Target, the chi subunit of bacterial DNA polymerase III: MVETMTEVIFVEVAASRMEMRACEIAEHTYAQGERLQIIAIDEEQAARLDDLLWTYKPDNFVPHGLWKSMDNESGQPVVITTRKERVPGIASLLTMDYCPVEMVQQFSKVIHVVVVDNQERLEASRRYWTLLKDAGFSLRHQKR

Starting nanobody, numbered sequentially along the chain: EVQLVESGGGLVQAGGSLRLSCVASGISSSINSMAWYRQPPGNERDWVATILGGHTDYADSVKGRFTVSRDNAKNTLYLQMNSLEPEDTATYYCWDMFRAIWGQGTLVTVSS

Folding the sequences together gives this model.
Amino acid sequence: MVETMTEVIFVEVAASRMEMRACEIAEHTYAQGERLQIIAIDEEQAARLDDLLWTYKPDNFVPHGLWKSMDNESGQPVVITTRKERVPGIASLLTMDYCPVEMVQQFSKVIHVVVVDNQERLEASRRYWTLLKDAGFSLRHQKR
Amino acid sequence: EVQLVESGGGLVQAGGSLRLSCVASGISSSINSMAWYRQPPGNERDWVATILGGHTDYADSVKGRFTVSRDNAKNTLYLQMNSLEPEDTATYYCWDMFRAIWGQGTLVTVSS
Repeated sequence: MVETMTEVIFVEVAASRMEMRACEIAEHTYAQGERLQIIAIDEEQAARLDDLLWTYKPDNFVPHGLWKSMDNESGQPVVITTRKERVPGIASLLTMDYCPVEMVQQFSKVIHVVVVDNQERLEASRRYWTLLKDAGFSLRHQKR
Repeated sequence: EVQLVESGGGLVQAGGSLRLSCVASGISSSINSMAWYRQPPGNERDWVATILGGHTDYADSVKGRFTVSRDNAKNTLYLQMNSLEPEDTATYYCWDMFRAIWGQGTLVTVSS
């Protein structure tokens, strides 16, 4: 029996707060001295998150970068990707999309954003919870 | 702007088959997490099937009869519907789970 060491955290958010919440999580992760991979749903969201992290707290900059190819990774503490491929050396994932079980298990910690003010998205997150629970992950739900 | 367009609906006799398509436009990356819903006449919209990364899931009422699949090269989601029953009559919608975008729907009518 293979036990998974990955903790998956479902964090509740209103749809309008998704990207700001991502910045808050990135700031917290950076403050703890940890690296974070953020998987954006598409290139447009990746660009928005990149811009938002520059302007999020002007007095408290979070170093970050977009990861577009294997030869451009610069070791930034927060790395934004659209590909569902783990950036080597990063143990924490924040996903703005749904990642396959096989990718989730590569991380020590995975944060999934649960949009609570849209019924279909909430139901989708519940189905994802069941998928991950059946795969043997340790799951935690966080309202804030 | 991302848009979803369903096609493939129509009139079919009970026991027949249809294949629905949902083409996504305005997307710069592949479609990853999608679902099919249906709205029977005069009723609420019901979940039919979901594709999440490489995993699929189905409502009990369609399990074994319907298959969801995806062609990322064409940004297209499919719903293969076999052994159709009159209770499957509905407008079928594809839904991009994370972007929260609905298609306009395609009508499927199953006659006895």

The site combines target loops, including Ile41 and the stretch from Asp97 to Pro100, with a helix carrying Glu120, Arg121, Arg127, Tyr128 and Leu131. The binder's CDRs gather around the target's Tyr98, while its framework residues Tyr37, Trp47 and Trp102 lie against the helix. All structures and effects here come from computational prediction, not measurement.

## Trial 1: H55S

H55S is predicted to impair binding. In the parent (the best design so far), CDR2's His55 rests against the target's Leu131. The variant cannot be placed reliably, but serine is probably too short to cover that hydrophobic side chain. The parent stays.

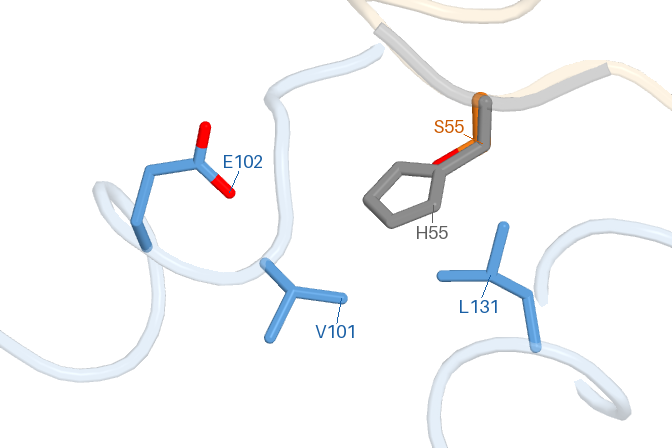
H55S, with the old side chain gray, the new one orange, and target residues Val101, Glu102 and Leu131 blue. Throughout, dashed lines are the polar contacts of just the one model drawn; a bond that most other predictions lack is treated as absent in the text.

## Trial 2: S29T + S33R

With S29T + S33R, predicted affinity falls, and both are dropped. In CDR1, Ser29 has no consistent partner, whereas Ser33 sits against the target's Tyr98. Crowding by the long arginine is plausible, though the binding geometry is uncertain and the two changes cannot be separated.

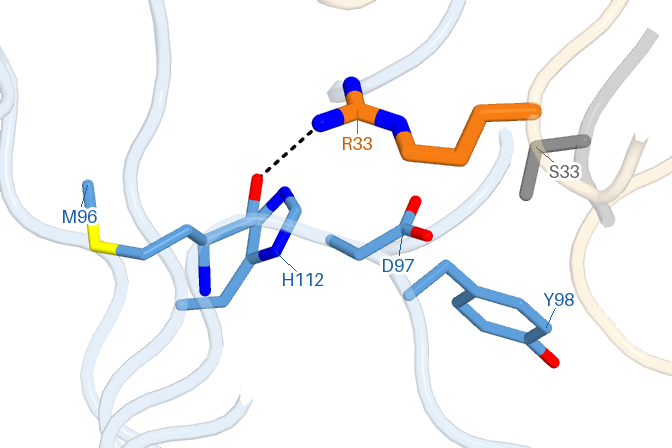
S33R beside target residues Met96, Asp97, Tyr98 and His112.

## Trial 3: N32L + M97G

N32L + M97G is predicted to impair binding, so the parent is unchanged. CDR1's Asn32 hydrogen-bonds to the backbone of the target's Tyr98, and CDR3's Met97 packs against the same residue. No dependable model emerges, but a leucine side chain cannot make that bond and glycine has no side chain to pack. Either loss could matter.

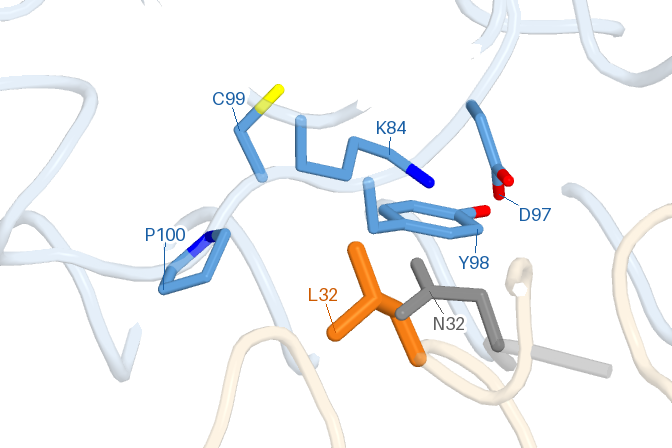
N32L near target residues Lys84, Asp97 and Tyr98.

## Trial 4: S33F

Predicted affinity falls with S33F, which is discarded. An aromatic ring might seem a good partner for the target's Tyr98, yet the variant finds no convincing placement. Together with the arginine result, this suggests that binder position 33 has little spare room.

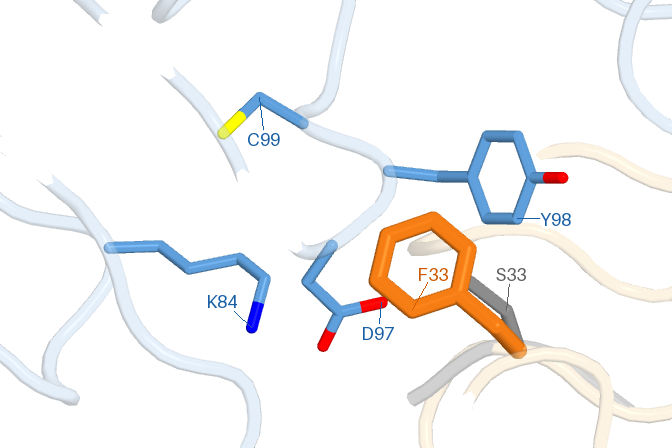
S33F laid onto the parent's pose, with target residues Lys84, Asp97 and Tyr98.

## Trial 5: G53N

G53N is predicted to impair binding and is not kept. CDR2's Gly53 only grazes the target's Pro100, and the variant's position is unresolved. Contacts explain little here; the loop may need glycine's small size or backbone freedom.

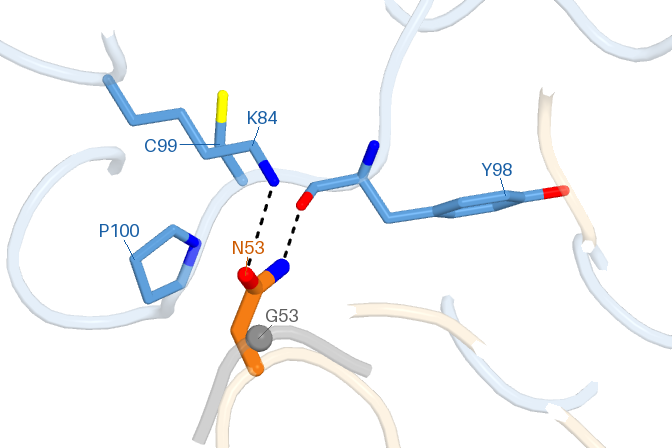
G53N near target residues Tyr98, Cys99 and Pro100.

## Trial 6: L52Y + D57T

For L52Y + D57T, predicted affinity falls and the parent stands. CDR2's Leu52 nestles against the target's Tyr98 and Tyr128, while binder Asp57 just brushes the target's Arg127. Tyrosine may be too bulky there, or losing a negative charge near arginine may hurt. Without a trustworthy model of the complex, both are guesses.

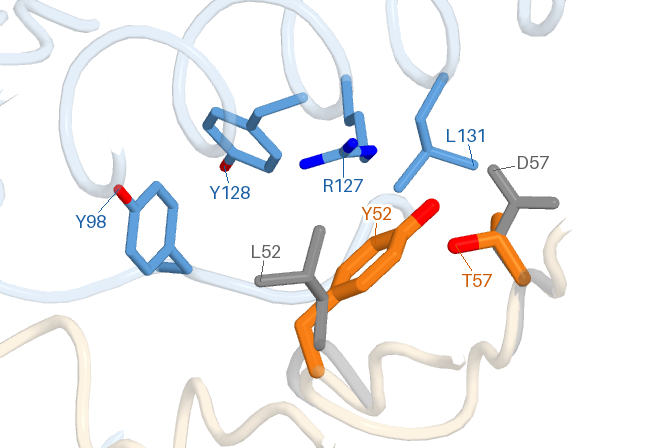
L52Y + D57T laid onto the parent's pose, with target residues Tyr98, Arg127, Tyr128 and Leu131.

## Trial 7: S29N + A100F

S29N + A100F is predicted to improve binding and becomes the parent. Where binder Ser29 had no regular contact, Asn29 hydrogen-bonds to the target's Asp97. In CDR3, Ala100 reached only the target's Arg121, whereas Phe100 also covers Met18, Val115 and Asn118. Either longer side chain could account for the gain, which comes even though binder Asn32 and Met97 lose their hold on the target's Tyr98.

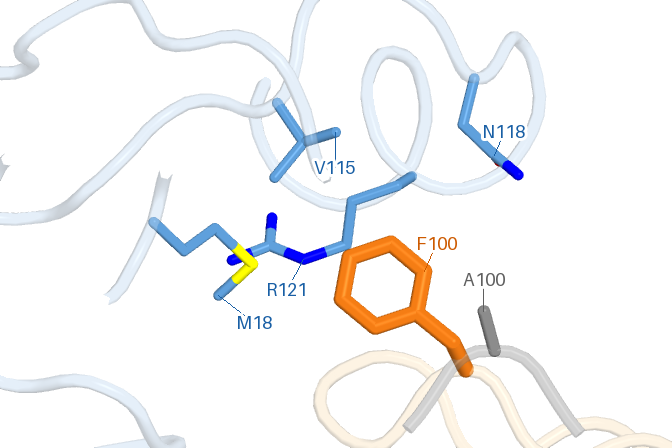
A100F with target residues Met18, Val115, Asn118 and Arg121.

## Trial 8: F98G

With F98G, predicted affinity rises sharply, and the change is carried forward. CDR3's Phe98 lay against the target's Asp97, Tyr98, His112 and Arg121; glycine makes only glancing contact with Ile41, Asp97 and Arg121. However, binder Met97 returns to the target's Tyr98, binder Asn32 meets Lys84, and binder Asn29 bonds to the backbone of Ile41. The likely reading is that the ring, for all its contacts, kept the surrounding loops from settling.

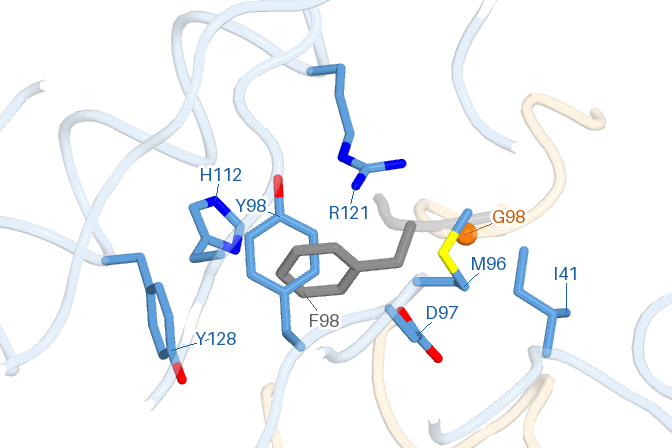
F98G among target residues Ile41, Asp97, Tyr98, His112 and Arg121.

## Trial 9: G54S + F100S

G54S + F100S is predicted to improve binding, giving a new parent. At CDR2 position 54, previously without a stable contact, serine donates a hydrogen bond to the target's Glu102. Binder Ser100 trades the ring's broad packing for a hydrogen bond to the target's Asn118.

Elsewhere, binder Ser33 leaves the target's Tyr98 and bonds to Lys84, while binder Leu52 and Trp95 reach the target's Pro100 and Ala124, respectively. Small hydroxyl groups seem to suit these polar partners, but neither change can claim the gain alone.

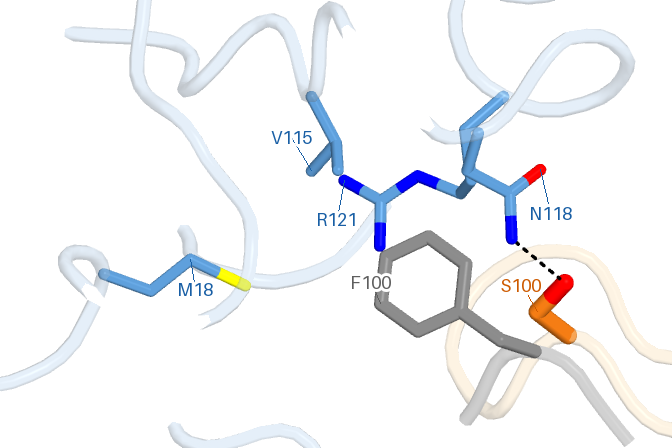
F100S with target residues Met18, Val115, Asn118 and Arg121.

## Trial 10: S28N + G98R

Predicted affinity falls steeply with S28N + G98R, and neither is retained. CDR1's Ser28 has only marginal contact with the target's Glu43, but binder Gly98 now forms backbone hydrogen bonds to the target's Asp97 and Arg121. The variant has no well-defined placement. Arginine is the likelier culprit, since it restores bulk where removing phenylalanine helped and puts a positive charge near the target's Arg121.

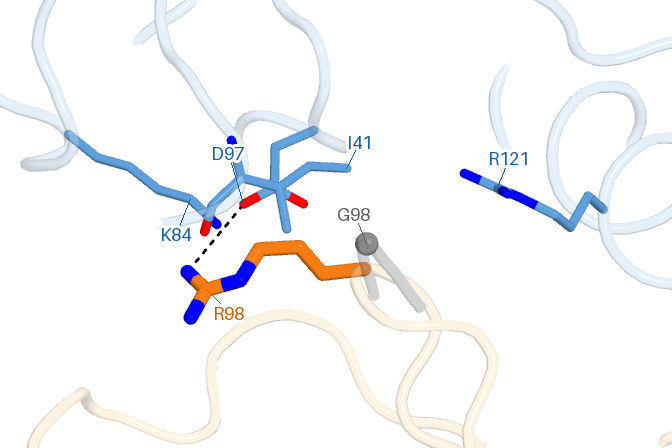
G98R near target residues Ile41, Lys84, Asp97 and Arg121.

## Trial 11: S100A

S100A leaves predicted affinity essentially unchanged, and the parent keeps its serine. Alanine cannot make the side-chain hydrogen bond to the target's Asn118 and merely skims it. Binder Asn29 also loses a bond to the backbone of the target's Thr82. Neither bond appears essential, perhaps because water can satisfy these polar groups about as well.

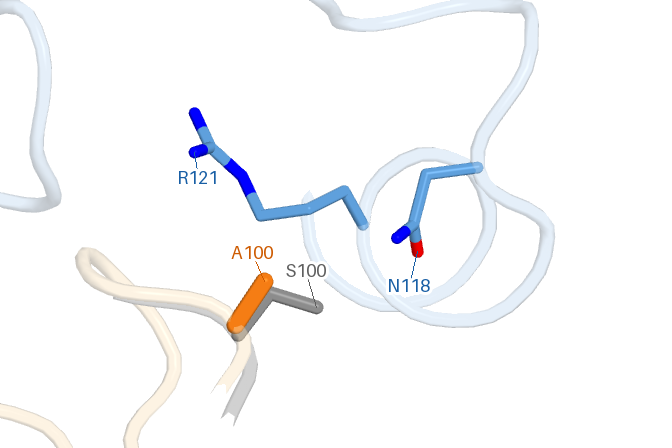
S100A beside target residues Asn118 and Arg121.

## Trial 12: H55F + M97I

H55F + M97I is predicted to impair binding and is set aside. Binder Phe55 still covers the target's Leu131, and binder Ile97 keeps the target's Tyr98 while adding Ala124. However, binder Trp95 loses Ala124, and CDR1 rearranges: Ser33 releases the target's Lys84 while binder Asn29 and Asn32 find other partners. Branched isoleucine may seat less well than flexible methionine, though phenylalanine could share the blame.

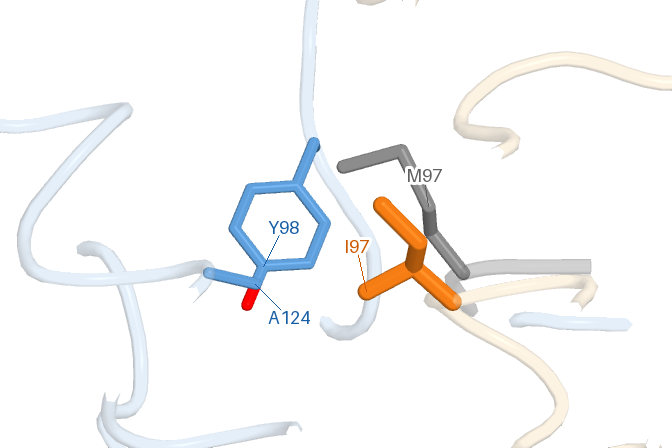
M97I with target residues Tyr98 and Ala124.

## Trial 13: M97V

With M97V alone, predicted affinity falls, so methionine stays. Valine still contacts the target's Tyr98 and adds a backbone bond to Arg121. CDR1 shifts again: Ser28, Asn29 and Asn32 pick up new hydrogen bonds, but Ser33 loses those to the target's Lys84 and Asp97. As with isoleucine, branching close to the backbone may disturb how the neighboring loop sits.

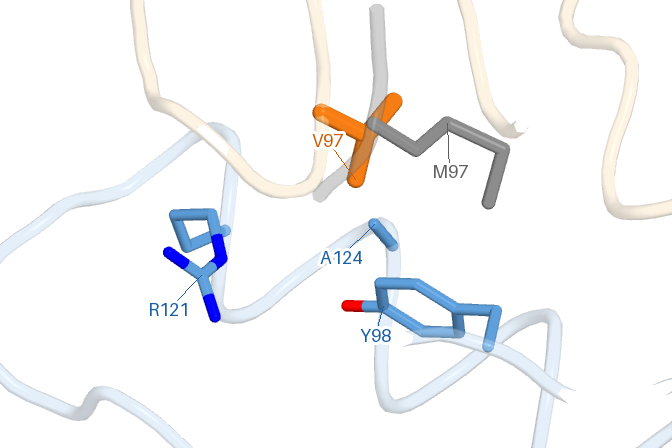
M97V with target residues Tyr98, Arg121 and Ala124.

## Trial 14: S33Y

S33Y is predicted to impair binding severely and is rejected. Binder Ser33 bonds to the target's Lys84 and Asp97, whereas tyrosine manages only a faint contact with the target's Tyr98. The disruption spreads: binder Gly98 loses its bond to the target's Asp97, and binder Leu52 comes off Pro100. As with arginine and phenylalanine, excess size is the probable cause, and having a hydroxyl does not compensate.

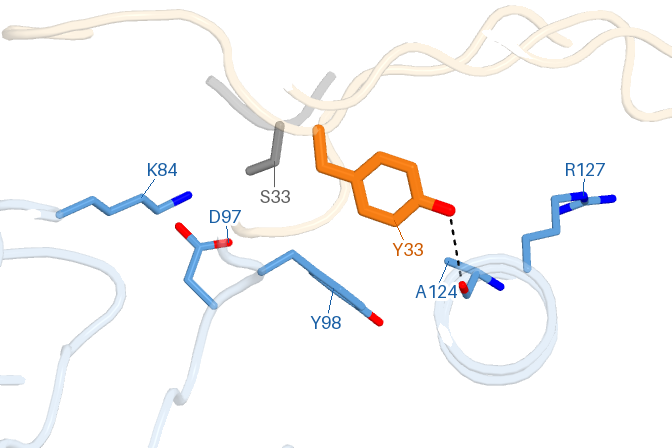
S33Y near target residues Lys84, Asp97 and Tyr98.

## Trial 15: G53N + G98W

G53N + G98W makes predicted affinity fall a long way, and the parent remains. Binder Gly53 lies lightly against the target's Pro100, while binder Gly98 bonds through its backbone to the target's Asp97 and Arg121. The variant cannot be positioned with confidence. G53N was already unfavorable alone, and tryptophan probably obstructs CDR3's close approach, so both may contribute.

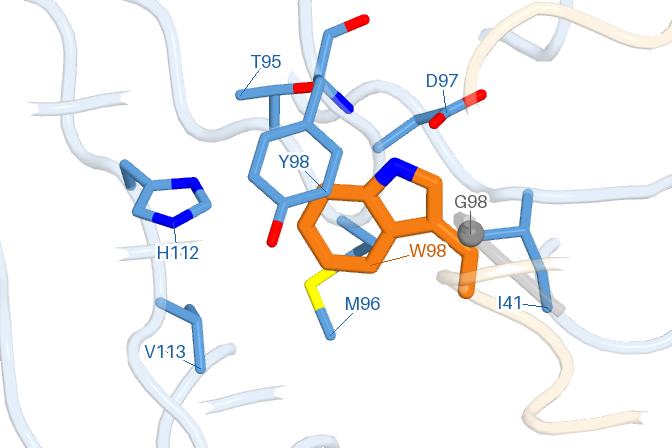
G98W among target residues Ile41, Asp97, Tyr98 and His112.

## The design and its target

The best design comes from trial 9 and carries S29N + G54S + F98G + A100S relative to the start. Its interface is modelled with confidence, and its predicted affinity is far higher.

Final sequence: EVQLVESGGGLVQAGGSLRLSCVASGISNSINSMAWYRQPPGNERDWVATILGSHTDYADSVKGRFTVSRDNAKNTLYLQMNSLEPEDTATYYCWDMGRSIWGQGTLVTVSS

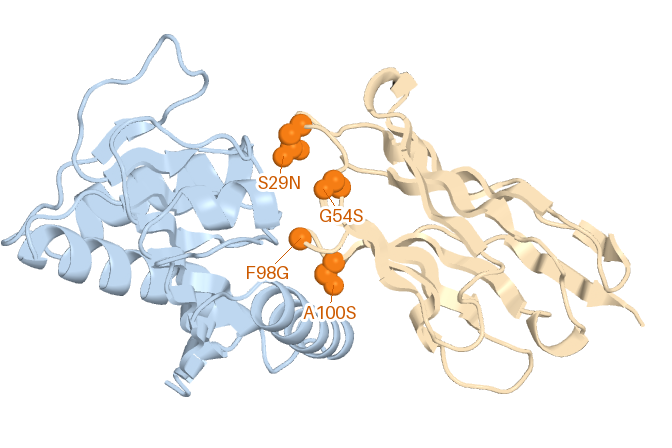
The final complex, with the target pale blue, the binder pale orange, and side chains that differ from the start as orange spheres.

The predictions favor hydrophobic and aromatic packing combined with small residues where the loops come close. Binder Leu52 and unbranched Met97 cover the target's Tyr98, and the His55 ring covers its Leu131. Binder Tyr37, Trp47, Trp95 and Trp102 line the helix from Glu120 to Arg127, although they were never varied.

The clearest preferences are glycine at binder position 98, letting the backbone reach the target's Asp97 and Arg121, and serine at 33, facing the target's Lys84 and Asp97. Binder Asn29 and Ser54 add polar contacts whose separate value is unknown, and position 100 takes serine or alanine about equally well. The predictions argue against bulk at binder positions 33 and 98, β-branching at 97, serine at 55 and asparagine in place of Gly53.